# Design review of a minibinder against the glycerol operon regulatory protein

Target, glycerol operon regulatory protein: MTGAARGGARFPPLADGSDHGHHRGMDVPSPGDEPPRSVLARGLSLLDAFGSADTELNLTELAARTGLPKPTAHRLLSELVRWGGVERTGSGYRLSMRLFVLGQRAPRPRGLREAALPYLEDLYEATHENIHLAVLDGTDTLFLEKVTGRRSMPIVSRVGGRLPAYCTATGKLFLALGPPLRLERVLAAGLVRYTPHTIIMPGLLQRELARTADRGYAVNREESEAGVSAVAAPVLDHRRHVIAAISITGNVCRLDLDRLAPAVRTAALALSRELSREGSGGVKMGIPR

Starting binder: MPPKLSEEEAVELFLEIAKQQSVDEDDEDLDEVVLRRFEESEDKLTAIAELYRNGKLEETIEAIIAFRKDGSIKYIIVRLLR

A model of the two together, with the target as the first chain:
């Protein structure tokens, strides 16, 4: 079927889930020139070093993941412990509940997750694939919910995880249907080739996004993770702005994206209509049931 | 040390990547890549390239290609300049 290695055969696969939120930090530099990191930025990078699978990290691991000298990392960790965002364990450090409390104060569409969940569960029951709800945060797609079961393919995306918008189905919707400046920022910042399939030629990405806008759904064919494909549809508010995306994600060899697109589009449309009725009437989302 | 890729090899790489990423049957191949800058450092190449399609300049990019110790490509980053 595909007859060639595509010239990209030497490109390494993406890091596993423990490094997913840091794909821009360790093996791949941030695009463009950066000034030296401030003391605050260095301290915050220690918080970012914890992946979803990391319940505890020691000083050596934290220094290595952040590129900080151990004495510097130790001093900054002591400040974070004093603030209460990091807890010292017997052999290392872990994130504290203070960060959970702080995260609860972050603004997000009220009731979005709660309103979405029944639609995500229905879509899971219909497909037995990985089902995601995502929003845009900066230039990354941020996963707010994931519905899976024992038959779902293991994948690296997780709740609270981030992936670049340009190489995800959910993110492509935000780029294709969002303001032009958003895409301009992404193209200027740089497109990193995470797999041989990641679209890194700006003109070709723009054409893919135009096709995405025209057909009303997005696809991702191994562009962020080898062996994984996805299809996504937009959740719109009453002004027709894209406020979220729903996706179906699974094995590239089995998942027929064009065949699944109607299902994800139907779920996203139904959620969009529910959110618009609540917003149009002035009634808060999440009315007690 | 000689560069990990020659200028000709870098041009071929960009042409091959663009061909691989053409997903629509109506997407035409790039017909020419012109390097305006080609600089190397210890483990990286930086190129500024003009990409032509149908005889017209489509875009100008900056590409950074990083290499592992064995000479294989570690990563590629492409930014749009114009």
């Amino acid at each position: 079927m595909t007859g060639a290695a595509r010239g990209g055969a030497r490109f390494p696969p993406l890091a596993d889930g423990s490094d997913h939120g840091h794909h821009r930090g360790m093996d791949v530099p941030s695009p463009g020139d950066e000034p030296p990191r401030s003391v605050l930025a260095r301290g915050l990078s220690l918080l970012d070093a914890f992946g979803s699978a990391d319940t505890e990290l020691n000083l050596t691991e934290l220094a290595a993941r952040t590129g900080l000298p151990k004495p510097t990392a130790h001093r900054l960790l002591s400040e974070l412990v004093r603030w209460g965002g990091v807890e010292r364990t017997g052999s290392g450090y872990r994130l504290s509940m203070r960060l959970f409390v702080l995260g609860q104060r972050a603004p997000r569409p009220r009731g979005l997750r709660e309103a979405a969940l029944p639609y995500l569960e229905d879509l899971y029951e219909a497909t037995h694939e990985n089902i995601h709800l995502a929003v845009l945060d900066g230039t990354d797609t941020l996963f707010l919910e994931k519905v899976t079961g024992r038959r779902s393919m293991p994948i690296v995306s997780r709740v609270g995880g981030r992936l670049p918008a340009y190489c995800t189905a959910t993110g492509k919707l935000f780029l294709a249907l969002g303001p032009p400046l958003r895409l301009e920022r992404v193209l200027a910042a740089g497109l990193v080739r995470y797999t041989p399939h990641t679209i890194i030629m700006p003109g070709l990405l723009q054409r893919e996004l135009a096709r995405t806008a025209d057909r009303g759904y997005a696809v991702n064919r191994e562009e962020s993770e080898a062996g994984v494909s996805a299809v996504a549809a937009p959740v719109l508010d009453h002004r027709r702005h894209v406020i979220a995306a729903i996706s179906i994600t699974g094995n590239v060899c089995r998942l027929d994206l064009d065949r699944l697109a109607p299902a994800v589009r139907t779920a996203a449309l139904a959620l969009s209509r529910e959110l618009s009725r609540e917003g149009s009437g002035g009634v808060k989302m999440g009315i007690p049931r | 040390m000689p560069p990990k890729l020659s200028e000709e090899e870098a041009v071929e790489l960009f042409l091959e990547i663009a061909k691989q990423q053409s997903v629509d049957e109506d997407d035409e191949d790039l017909d020419e890549v012109v390097l305006r800058r080609f600089e190397e450092s210890e483990d990286k190449l930086t190129a500024i390239a003009e990409l032509y399609r149908n005889g017209k300049l489509e875009e100008t990019i900056e590409a950074i290609i990083a290499f592992r110790k064995d000479g294989s490509i570690k990563y590629i980053i492409v930014r749009l300049l114009r």

All structures and binding outcomes here are computed predictions, and none has been checked by experiment.

## The loop after helix 1 and the strands

Trial 1 made the binder mutations V23I and K44Y. V23, in the loop after helix 1, grazed target E208 and R211, while K44 on strand 2 had no lasting contact. Predicted binding was essentially unchanged, so the starting design remained the reference, the best design so far. I23 only brushed target E208 and Y44 found no partner, suggesting that the extra bulk had little to work with.

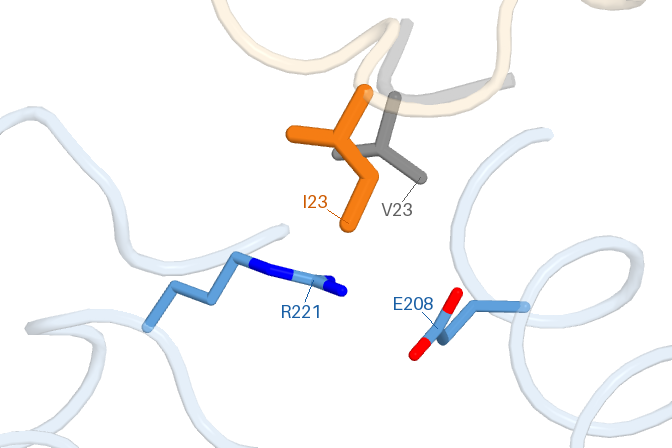
V23I near target E208 and R221, with the old binder laid onto the new pose, the old side chain gray, the new one orange and target residues blue. Dashes in these pictures mark polar contacts in a single prediction; the text counts only contacts that most of the models share.

Trial 2 paired L45I, at a strand 2 position without steady contacts, with I77K on strand 4, where isoleucine had rested on target G190 and V192. The result was a predicted gain, and both mutations entered the reference. K77 kept that packing and added a hydrogen bond to the backbone of target A189, while I45 stayed out of contact. Lysine probably suited this spot because its hydrocarbon stem can pack while its amine reaches a carbonyl, although neither mutation was tested alone.

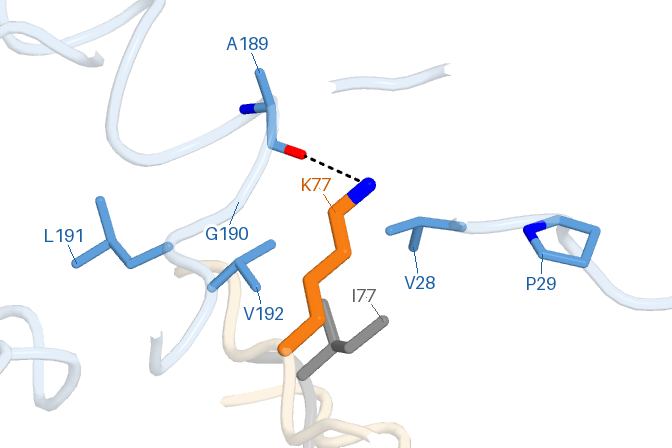
I77K with target V28, P29 and A189 to V192.

## Helix 1 and strands 3 and 4

Trial 3 introduced I17N and R68A. I17 on helix 1 lay against target R193, I200 and M201, and loop residue R68 skimmed target A15. Predicted affinity held level, and the reference stood. N17 traded its packing for a hydrogen bond to target R193, and A68 made no regular contact. In the shifted pose, binder Q21 settled against target T198 and binder V23 against target E208, which may have compensated.

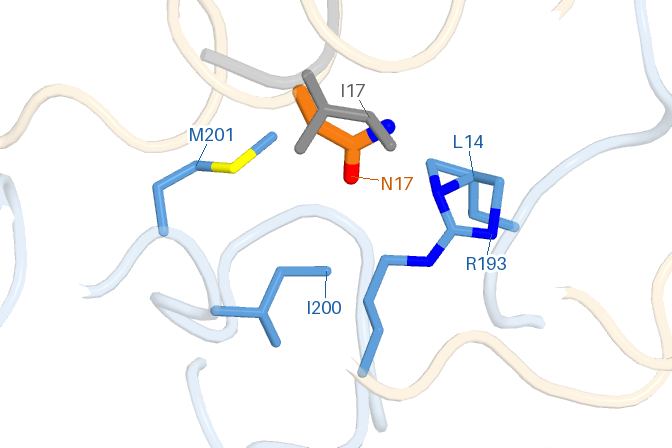
I17N with target R193, I200 and M201.

Trial 4 combined F14N and E59V. F14 on helix 1 had covered target M201, while E59 on strand 3 leaned on target P202 and hydrogen-bonded to the G203 backbone. Predicted affinity fell sharply, and the pair was dropped. Neither new residue engaged the target, and the binder also lost the Q21 hydrogen bond to target M201 and the D27 salt bridge to target R211. Glutamate can cap the exposed backbone amides at the start of a helix, as around target G203, and valine cannot. That is a plausible cause, though F14N may have contributed.

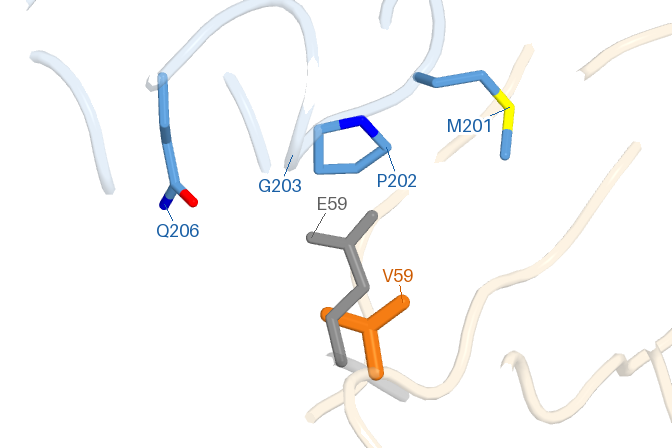
E59V with target M201, P202, G203 and Q206.

Trial 5 tested Q20A and V78Y. Q20 on helix 1 hydrogen-bonded to target R193, and V78 on strand 4 paired its backbone with target L191 while contacting I200 and P202. The variant was expected to be a weaker binder and was set aside. A20 lost its contact, and Y78 kept the pairing but exchanged target P202 for M201. Binder F14 came off target M201, and binder I76 off target I200. The tyrosine ring may have been too large here, but its effect was not isolated.

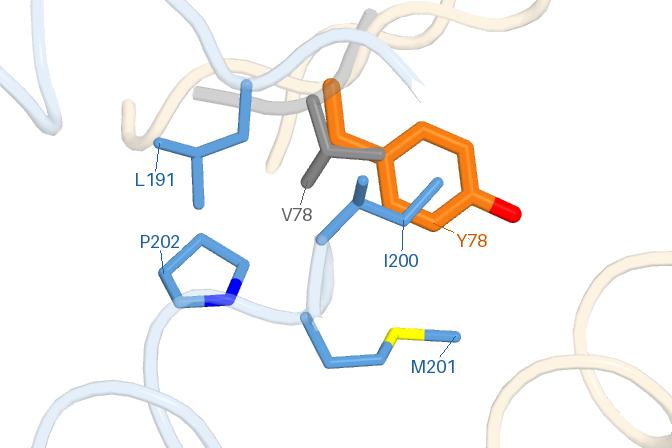
V78Y with target L191, I200, M201 and P202.

## The charged patch and the end of helix 1

Trial 6 made V23R and E58D. V23 lay at the fringe of target E208 and R211, and E58 on strand 3 formed a salt bridge with target R207. There was no clear predicted gain or loss, and neither mutation was kept. D58 preserved the bridge. R23 formed one with target E208 but also approached the positive R211 and R221, so attraction and repulsion may have cancelled. Binder D26 replaced D27 as a partner of target R211.

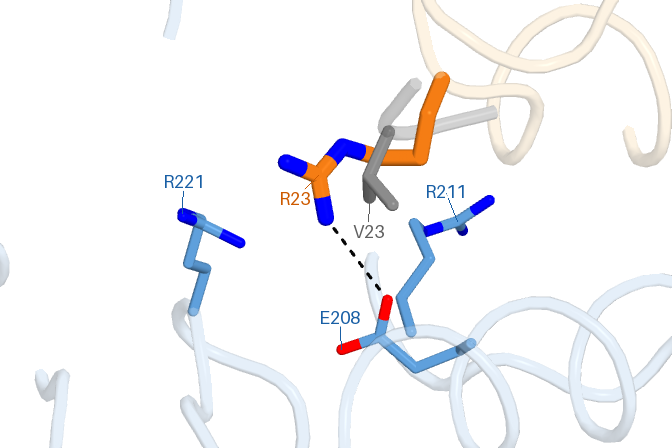
V23R with target E208, R211 and R221.

Trial 7 changed neighbours on helix 1 with Q20L and Q21N. Q20 had bonded to target R193, while Q21 hydrogen-bonded to the backbone of target T198, I200 and M201 and touched I199. The pair was predicted to boost binding and joined the reference. L20 only grazed target R193 and P196, whereas N21 retained the glutamine's contacts and added target L204. Binder V23, D24 and D27 also gained packing against target E208, R211 and L204, respectively. The shorter amide may have drawn this loop closer, although a contribution from leucine, which favors helices, cannot be excluded.

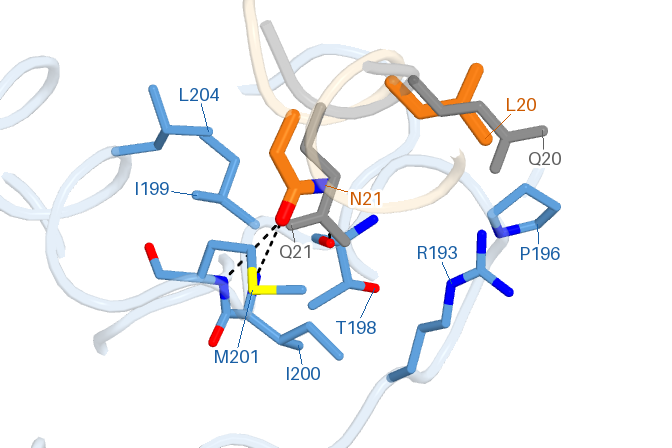
Q21N and Q20L with target R193, P196, T198 to M201 and L204.

## The sheet and the surface around target P202

Trial 8 combined K44Y with R79T. K44 had no regular partner, and R79 on strand 4 rested on target A188. Predicted binding stayed about the same, leaving the reference in place. Y44 reached target P31 and T79 still met A188, suggesting that this contact did not need arginine's length or charge.

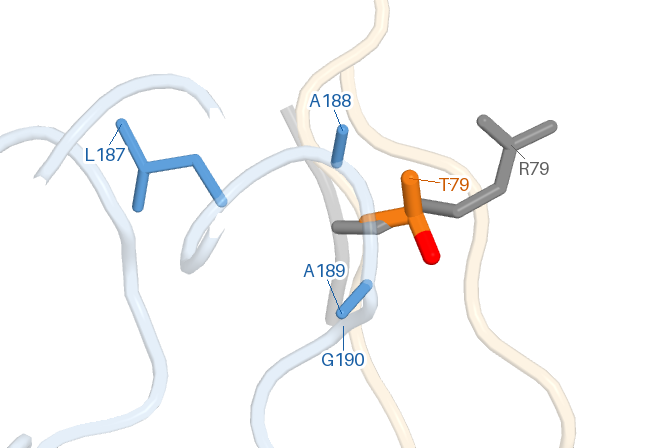
R79T with target L187 to G190.

Trial 9 brought together E59L and I76S. E59 had engaged target P202 and G203, while I76 on strand 4 paired its backbone with target R193 and packed against R193 and I200. A large predicted loss followed, and the variant was discarded. It could not be placed reliably on the target, so its contacts were unknown. Leucine's side chain cannot hydrogen-bond and serine offers little hydrophobic surface, so either could have been responsible.

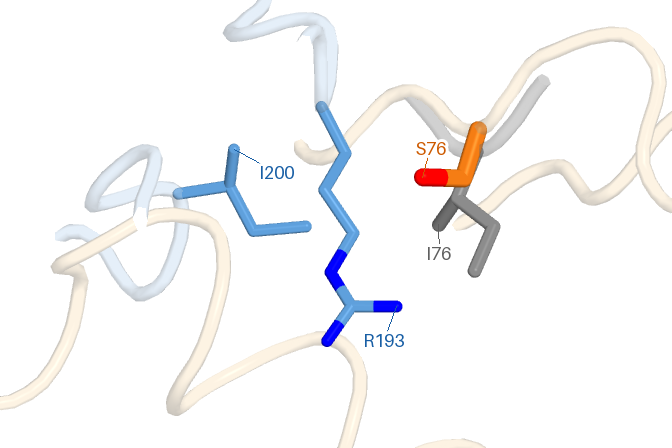
I76S with target R193 and I200, the variant laid onto the reference pose.

Trial 10 applied E58R and E59Y to the glutamates that bridged to target R207 and bonded to target G203, respectively. Predicted binding was greatly reduced, and the reference was retained. R58 had no stable partner, and Y59 lay across target M201, P202 and G203 without the hydrogen bond. Binder D26 and D27 engaged target R207 in the altered pose. The added packing apparently could not make up for the lost polar contacts on strand 3.

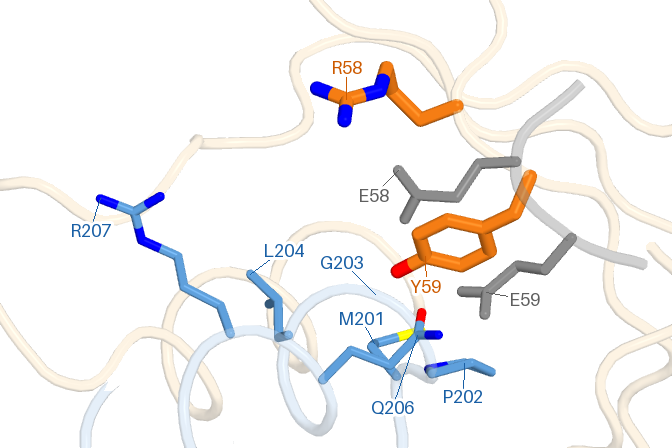
E59Y and E58R with target M201 to L204, Q206 and R207.

Trial 11 introduced N21G and V78G. N21 had bonded to the backbone of target T198, I200 and M201, and V78 had paired with target L191 and covered I200 and P202. The mutations were predicted to diminish binding severely and were not kept. G21 merely skimmed target P196 to I199, and G78 retained only its backbone bond. Binder L20 moved onto target H197, while binder I17 left target M201. Both missing side chains probably mattered, and glycine may also have loosened the helix and strand.

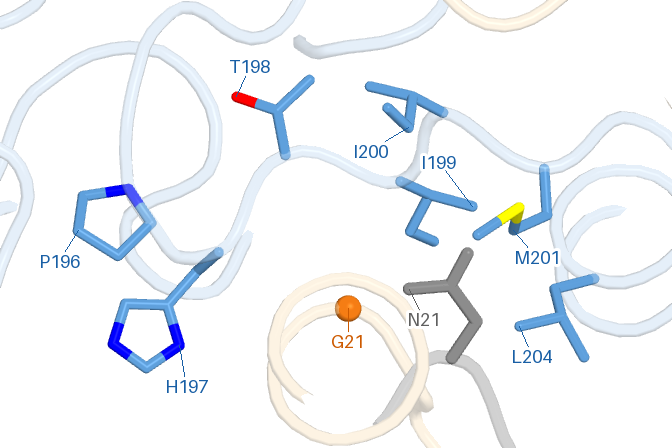
N21G with target P196 to M201 and L204.

Trial 12 made Y75W and V78L on strand 4, where Y75 touched target V28 and V78 sat against target I200 and P202. Predicted affinity hardly moved, and the reference stood. W75 contacted target D27 and P29. L78 kept the backbone pairing and, like the earlier tyrosine, exchanged target P202 for M201. Binder F14 again left that methionine, which binder A18 and L51 now covered. This rearrangement therefore seemed tolerable, and was unlikely by itself to explain trial 5.

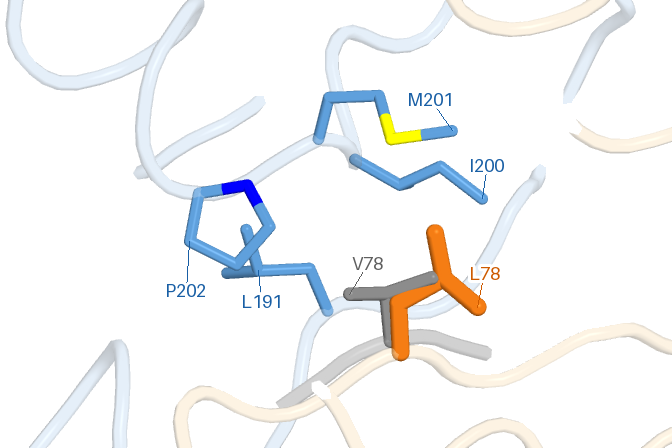
V78L with target L191, I200, M201 and P202.

## The face of helix 1 and the rim of the sheet

Trial 13 paired A18K with E59K. A18 on helix 1 lightly touched target M201 and L204, and E59 held target P202 and G203. The variant was expected to be a far weaker binder and was dropped. No dependable pose emerged. Lysine would be a poor partner for backbone amides at position 59 and might crowd position 18, but both explanations were conjecture.

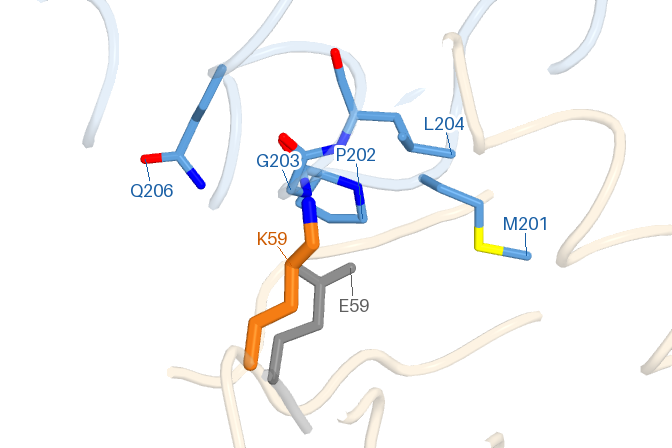
E59K with target M201 to L204 and Q206, the variant laid onto the reference pose.

Trial 14 tested I17V and L80K. I17 packed against target R193, I200 and M201, while L80 on strand 4 paired its backbone with target L187 and lay against L187 and P202. Predicted affinity fell steeply, the binder's placement became uncertain, and the pair was rejected. Since position 17 had tolerated asparagine in an earlier background, a charge in the hydrophobic site of L80 was the likelier cause, though unproven.

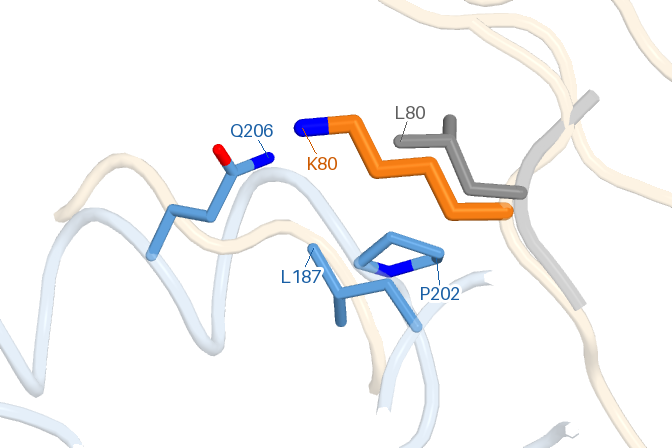
L80K with target L187, P202 and Q206, the variant laid onto the reference pose.

Trial 15 combined R53Q and K74L. R53 on strand 2 sat near the similarly charged target R207, and K74 on strand 4 lacked a steady partner. Predicted binding was effectively unchanged, and neither was adopted. Q53 hydrogen-bonded to target R207, and L74 brushed target R10, F11 and P12. The contacts did not explain why relieving the apparent repulsion brought no benefit.

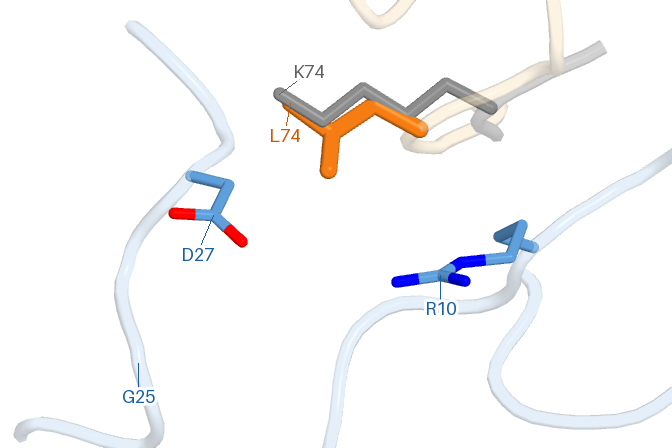
K74L with target R10, G25 and D27.

Trial 16 made E59K and I76K. E59 had bonded to target G203 beside P202, and I76 had lain against target R193 and I200. The outcome was a large predicted loss, with no trustworthy pose, and the reference remained. Besides removing the possible helix cap, the pair may have put a positive charge uncomfortably near target R193.

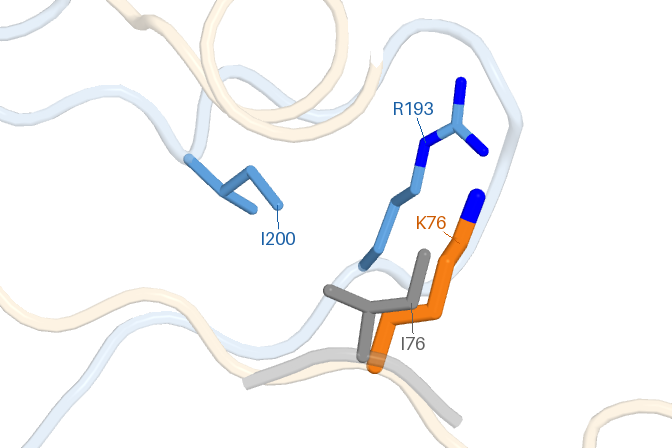
I76K with target R193 and I200, the variant laid onto the reference pose.

## The whole interface

The best design came from trial 7 and carried Q20L, Q21N, L45I and I77K. Its interface was modelled with confidence, and it was expected to be a much stronger binder than the starting design.

Final binder: MPPKLSEEEAVELFLEIAKLNSVDEDDEDLDEVVLRRFEESEDKITAIAELYRNGKLEETIEAIIAFRKDGSIKYIKVRLLR

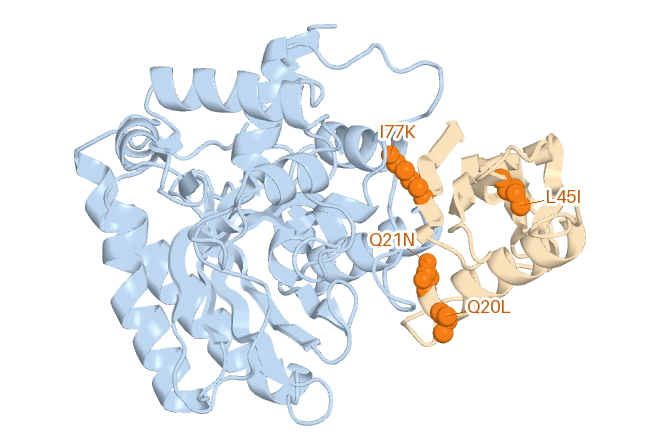
The final complex, with the target pale blue, the binder pale orange and side chains that differ from the start as orange spheres.

The predictions favored a binder strand whose positions 76, 78 and 80 paired with the backbone of target R193, L191 and L187, with aliphatic side chains covering target I200, P202 and L187. Valine or leucine served at 78, and lysine at 77 reached the backbone of target A189. On helix 1, they favored an amide at 21, asparagine in the best design, bonding to the target loop from T198 to M201, with hydrophobic cover for M201 nearby.

Glutamate at binder position 59 looked especially worth preserving, since every variant lacking it showed a large predicted loss, though each carried another mutation. Acidic residues at 58 and in the loop after helix 1 complemented target R207 and R211, while positions 23, 44, 53, 74, 75 and 79 tolerated the substitutions tried. With the same caution about paired mutations, the predictions argued against glycine at 21 or 78, tyrosine at 78, a positive charge at 58, 76 or 80, and serine at 76.